The target was a DUF4907 domain-containing protein from Rhabdobacter roseus: MVFSRKSTFTLEVQPTASGWGYLIRQEGRVVIDQPTIPVVPGQRSFATRQQAQRVGELVLTKMRAGRFPPTLSLPELDSLGAL

The starting binder was a 126-residue nanobody: QVQLVESGGGLVQAGGSLRLSCAVSGRTSSSSPFGWFRQAPGKEREFVATIRWSDGSTLYADSVKGRFTISRDTAKNMVFLQMNSLKIEDTALYYCAVSTRPVRGFLIYAEGYDYWGQGTQVTVSS

Structure prediction before any mutation:
Amino acid sequence: MVFSRKSTFTLEVQPTASGWGYLIRQEGRVVIDQPTIPVVPGQRSFATRQQAQRVGELVLTKMRAGRFPPTLSLPELDSLGAL
Amino acid sequence: QVQLVESGGGLVQAGGSLRLSCAVSGRTSSSSPFGWFRQAPGKEREFVATIRWSDGSTLYADSVKGRFTISRDTAKNMVFLQMNSLKIEDTALYYCAVSTRPVRGFLIYAEGYDYWGQGTQVTVSS
């Protein structure tokens, strides 16, 4: 029998003034507000909802695995089509 | 328009403590996060801790949780980092940073912060 660990983290993708970003909540409270592509200079938003969703899901996966900060690299962002 | 000046760095033995200060001048939003980041030689700048000015809520990197405490003094317009149980791997140039854009949560990546201090060196010896 495998017991799954309940996660209290949730992901919400949202529009910004210039594109898309995401929020991550824990137990209802916003923990991460990410209006721009992580790691990328210039505070540029994601161009598409799907890009924000894919990156946000990776961040959520890392947080659920107990990694904080949920570090991202440029190769990871590139492989997700988010650059 | 915003200036940040760090102080309090120095040489300390492993297991010791230091308190860093960040004096803030200029206009910030009450929702703006302040953060501490650090950069060791040959490594990328990494997140240490952040605090919301309005309510004092905090968030820490796992590597420092339980050892470091970020705080603020709203009357003196200052942010602090109390560093206890220092390890050799804590050796780095420590930066205070702020984002003047209001956000609803925390910013954990350096690229989200638009004003930075010049840094204060912390060196932990064995």

The site included a target strand from Val30 to Gln34, the following loop from Pro35 to Gln43, and a second loop around Phe68, Pro69 and Pro70. The binder's CDR3 lay along the strand and reached both loops, while its Phe47, Leu59 and Asp62 met Phe68. Numbering runs sequentially along each chain and follows no antibody scheme. All structures and binding outcomes here were computed, and none was measured.

The first trial was V103I, at a CDR3 valine that rested against the target's Asp33. It was predicted to weaken binding greatly. The variant could not be placed reliably on the target, so its contacts were unknown. Isoleucine adds only one carbon, which suggested little spare room here.

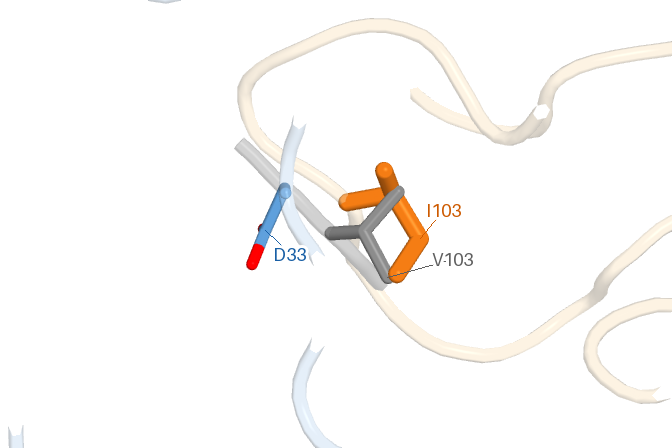
Close-up of V103I near the target's Asp33, with the old side chain gray, the new one orange and target residues blue. These views use one predicted model apiece and draw its polar contacts as dashes; a bond that most other predictions lack is treated as absent in the text.

Trial 2, G112D, replaced a CDR3 glycine that only grazed the target's Gln43. Binding was expected to increase, and this variant became the running best. Asp112 formed hydrogen bonds with the target's Gln34 and Thr36. Its carboxylate probably supplied acceptors for two polar side chains that glycine could not engage.

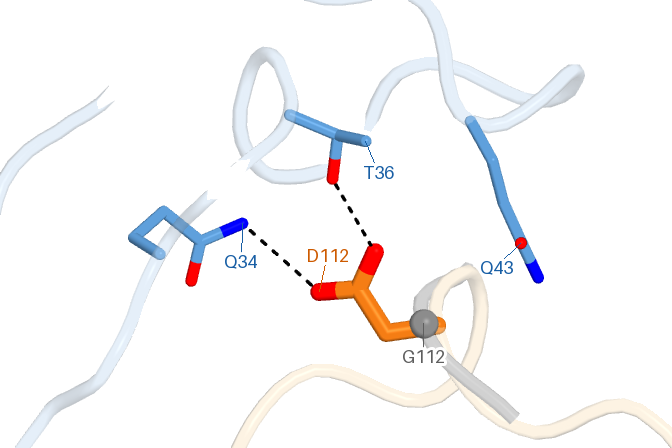
G112D with the target's Gln34, Thr36 and Gln43.

Trial 3 returned to the valine beside the target's Asp33 with V103R. The modelled association was strongly disfavored relative to the running best. Arg103 lay against the target's Pro35 instead, and the binder's Phe106 lost its backbone hydrogen bond to Asp33. The long side chain seemed to disturb the strand pairing, despite carrying a charge complementary to aspartate.

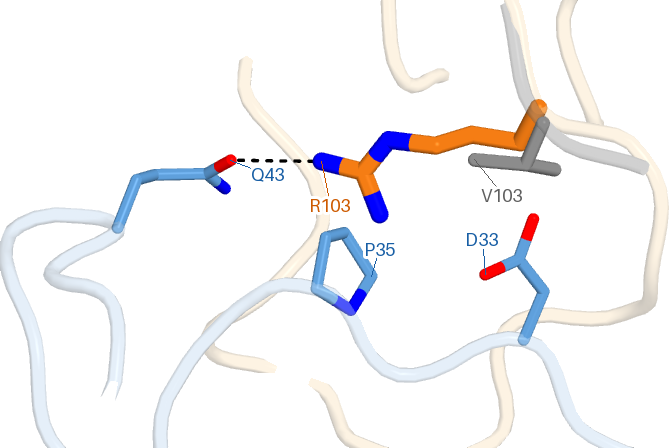
V103R with the target's Asp33, Pro35 and Gln43.

Trial 4 combined F106S/Y113I in CDR3. Phe106 paired its backbone with the target's Val31 and Asp33 and leaned on Val31, whereas Tyr113 only brushed Gln43. The predicted outcome was a large loss, and no dependable complex emerged. Serine can make the same backbone bonds but offers little nonpolar cover for Val31. That may have mattered, though the two replacements could not be separated.

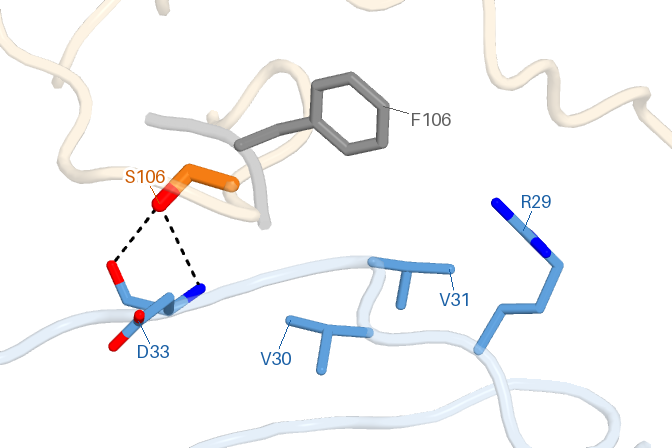
F106S with the target's Arg29, Val30, Val31 and Asp33.

In trial 5, L59Y/L107N changed a CDR2 leucine touching the target's Val31 and Phe68, and a CDR3 leucine at the fringe of Asp33 and Pro35. Predicted affinity fell sharply, and the binding position was unresolved. Tyrosine might have crowded the nonpolar contact, or asparagine might have unsettled CDR3.

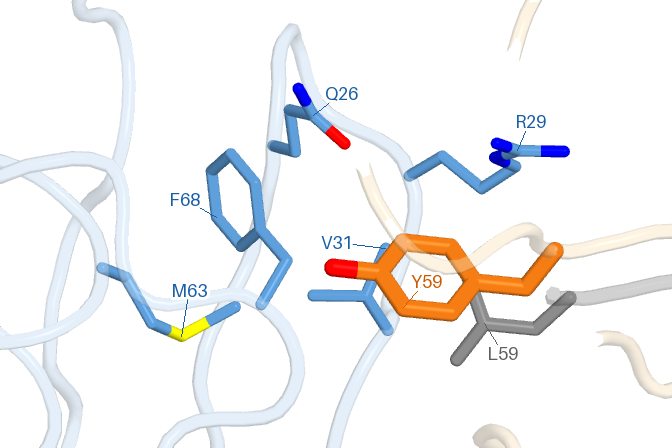
L59Y with nearby target residues including Val31, Met63 and Phe68.

Trial 6 was G105D, at a CDR3 glycine in slight contact with the target's Val30, Val31 and Asp33. It was predicted to weaken binding severely and gave no trustworthy arrangement of the two chains. Glycine probably allowed a close approach to the strand, where aspartate would add bulk and a negative charge near Asp33.

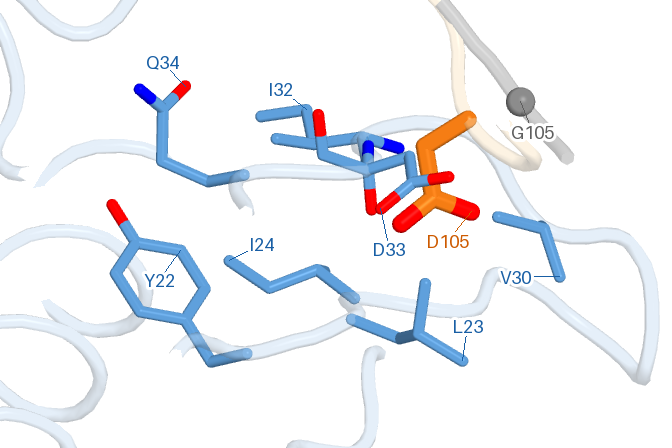
G105D laid onto the earlier design's pose, with target residues including Val30, Ile32 and Asp33.

Trial 7, Y113R, changed the CDR3 tyrosine at the edge of the target's Gln43. Binding was expected to decrease relative to the running best. Arg113 made the same marginal contact, so the contacts did not explain the loss.

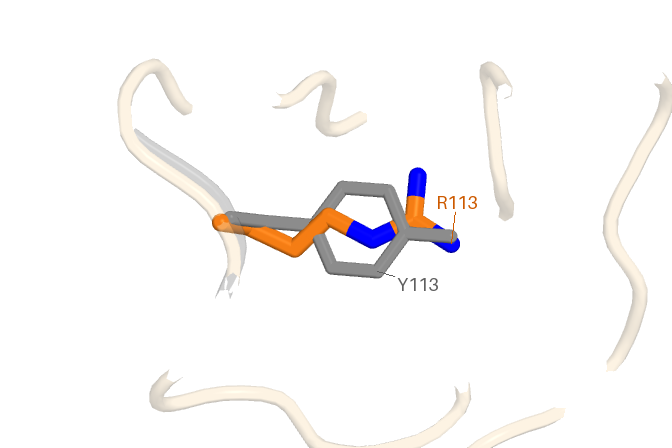
Y113R, with no target residue close enough to be drawn.

Trial 8 joined F106R/Y109W. Besides the strand-pairing phenylalanine, it replaced a CDR3 tyrosine that touched the target's Gln34, Pro38 and Val39 and hydrogen-bonded to the backbone of Pro70. Association was computed to be heavily disfavored, with no credible bound structure. A charge beside the target's Val31 and the removal of the tyrosine hydroxyl were both plausible causes.

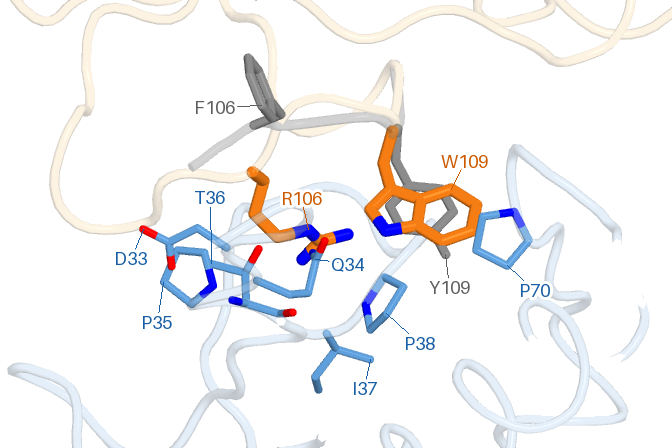
F106R/Y109W laid onto the earlier design's pose, with target residues including Asp33, Gln34, Pro38 and Pro70.

Trial 9 made R104T/E111N in CDR3. Arg104 hydrogen-bonded to the target's Gln14 and, through its backbone, to Asp33, while Glu111 lay against Val39, Val40 and Pro41. The predicted outcome was an improvement, and both replacements entered the running best.

Thr104 kept the backbone bond and added another hydrogen bond to Asp33. Asn111 hydrogen-bonded to the target backbone at Ile37, Val39 and Val40, stayed against both valines, and bonded through its own backbone to Gln43, although the binder's Tyr109 lost contact with Val39. A neutral amide can both donate and accept hydrogen bonds, so it plausibly suited this loop better than glutamate. Neither replacement could be credited alone.

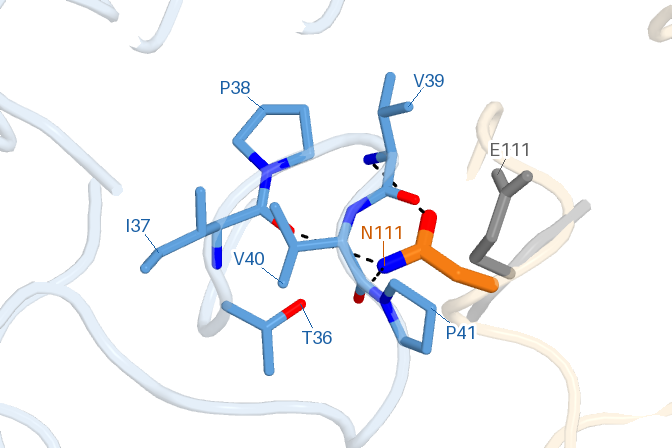
E111N with the target loop from Thr36 to Pro41.

Trial 10, D112N, altered the aspartate bonded to the target's Gln34 and Thr36. Predicted affinity dropped. Asn112 held Thr36 but lost Gln34. Since the two side chains are nearly the same size, the carboxylate's charge or second acceptor oxygen probably made the difference.

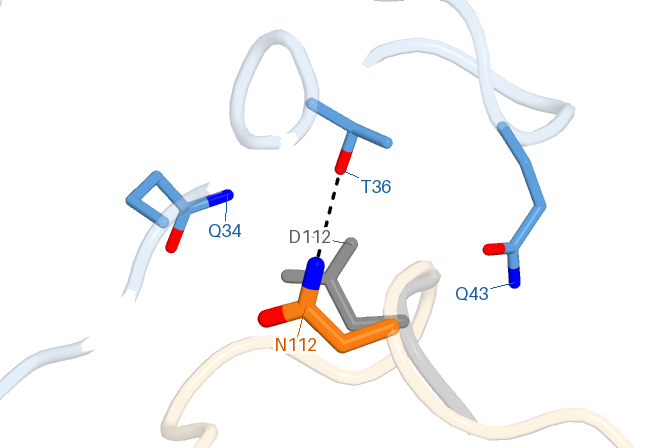
D112N with the target's Gln34, Thr36 and Gln43.

Trial 11 was P33L, at a CDR1 proline with no persistent target contact. It was predicted to strengthen binding and joined the running best. Leu33 made no persistent contact either, and the binder's Ile108 stopped touching the target's Phe68. The contacts did not account for the gain, which may have come indirectly from the shape or support of the binder's loops.

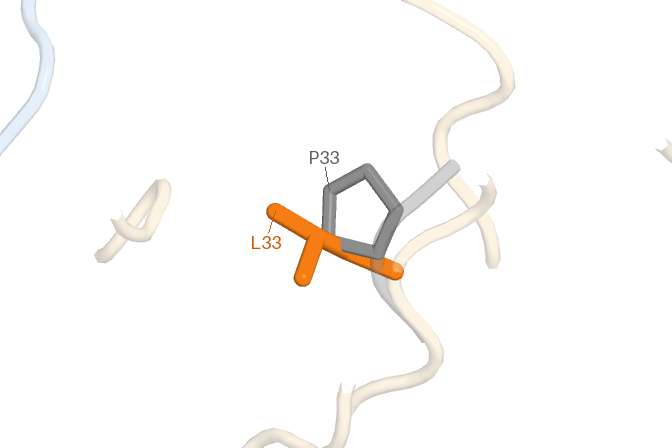
P33L, with no target residue close enough to be drawn.

Trial 12, F106K/D112L, replaced the phenylalanine paired with the target's Val31 and Asp33 and the aspartate bonded to Gln34 and Thr36. Binding was expected to decrease steeply, and the complex could not be modelled with confidence. Leucine's side chain cannot form hydrogen bonds, and lysine would bring a charge near Val31, so either could have contributed.

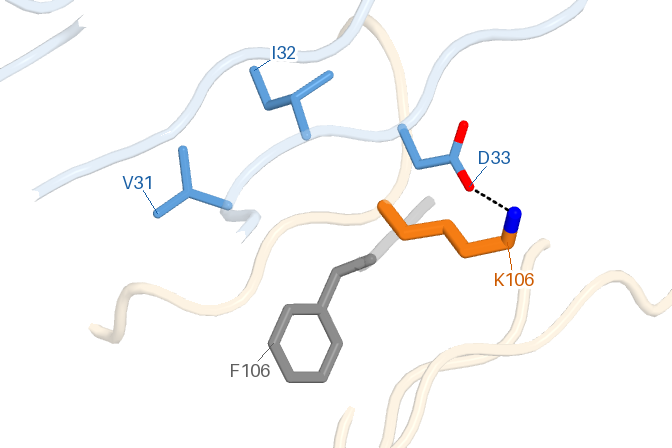
F106K with the target's Val31, Ile32 and Asp33.

Trial 13 combined T104V/D112N. Thr104 by then showed only its backbone bond to the target's Asp33, and Asp112 still bridged Gln34 and Thr36. The modelled association was disfavored relative to the running best. Val104 kept the backbone bond and added contact with the target's Val30, while Asn112 again lost Gln34. D112N had been unfavorable alone and might explain the result, leaving valine's effect uncertain.

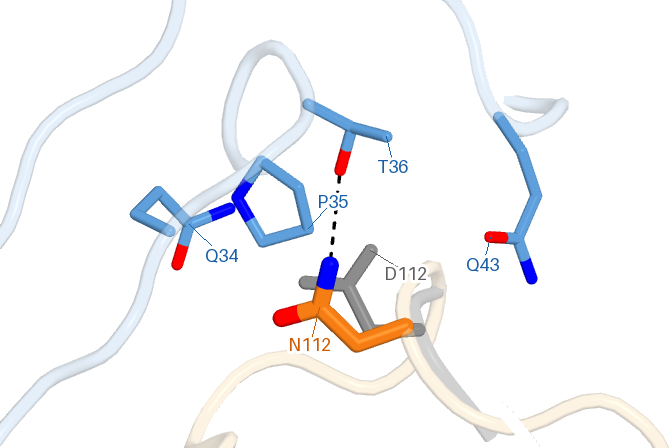
D112N with the target's Gln34, Pro35, Thr36 and Gln43.

Trial 14 repeated V103R on the updated running best, where Val103 still rested against the target's Asp33. The predicted outcome was a loss, though milder than before. Arg103 touched both Asp33 and Pro35, and the strand pairing survived. With isoleucine also disfavored, the position appeared to prefer a compact side chain.

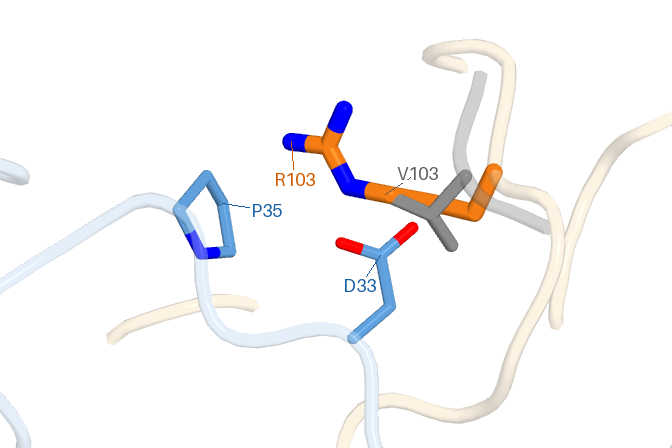
V103R with the target's Asp33 and Pro35.

Trial 15 made Y109W alone, at the tyrosine touching the target's Gln34 and Pro38 and bonded to the Pro70 backbone. Predicted affinity declined. Trp109 hydrogen-bonded to Gln34 and touched Pro38, Val39, Pro70, Thr71 and Leu72, but lacked the bond to Pro70. Elsewhere in the binder, Leu107 gained contact with the target's Pro35 and Ile108 with Phe68, while Phe106 lost its side-chain contact with Val31. The larger ring seemed to shift CDR3, and broader contact did not compensate.

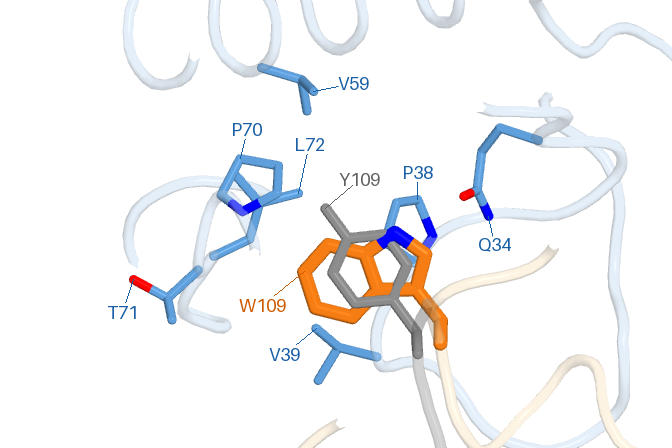
Y109W with target residues including Gln34, Pro38, Pro70 and Leu72.

Trial 16, I108T, changed a CDR3 isoleucine nestled against the target's Ile32 and Pro70. It was predicted to weaken binding greatly. Thr108 touched only Pro69. Being shorter and polar, it probably could not fill the nonpolar space between the target's strand and second loop.

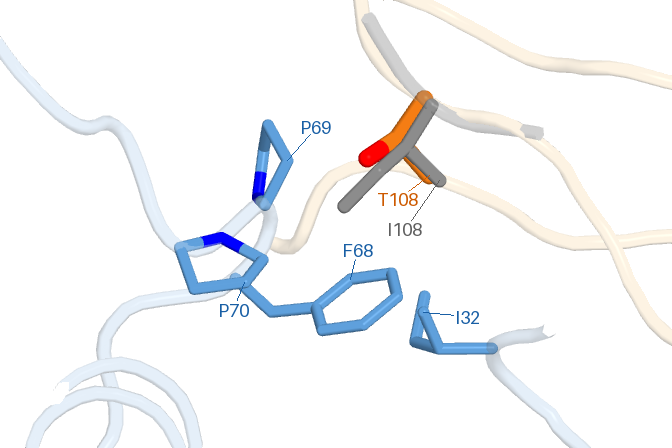
I108T with the target's Ile32, Phe68, Pro69 and Pro70.

The overall best design carried P33L/R104T/E111N/G112D. It had a confidently modelled interface and was predicted to bind far better than the starting nanobody: QVQLVESGGGLVQAGGSLRLSCAVSGRTSSSSLFGWFRQAPGKEREFVATIRWSDGSTLYADSVKGRFTISRDTAKNMVFLQMNSLKIEDTALYYCAVSTRPVTGFLIYANDYDYWGQGTQVTVSS

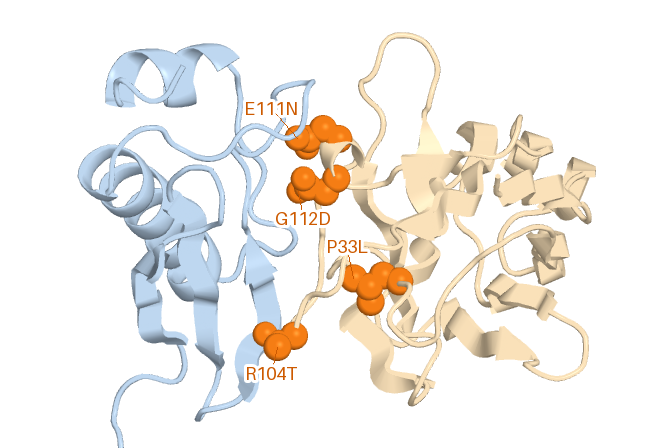
The final complex, with the target pale blue, the binder pale orange and side chains that differ from the start as orange spheres.

The predictions favored a binder whose CDR3 backbone paired with the target's Val31 and Asp33, with compact Val103 and Gly105 allowing a close fit. They favored nonpolar Ile108 against the target's Ile32 and Pro70, and Tyr109 with its hydrogen bond to the Pro70 backbone. The binder's Phe106 and Leu59 covered the target's Val31 and also seemed worth keeping, though neither was replaced alone. Its Asp62 and Arg101, bonded to the target's Phe68 and Gln43 respectively, went untested.

On the polar side, the predictions favored a carboxylate at binder position 112 for the target's Gln34 and Thr36. They also favored Asn111, which engaged the backbone from Ile37 to Val40, together with Thr104. Leu33 and Tyr113 were preferred for reasons the contacts did not reveal. The changes to avoid were added bulk at binder positions 103 and 109, aspartate at 105, a small polar residue at 108, and loss of the carboxylate at 112.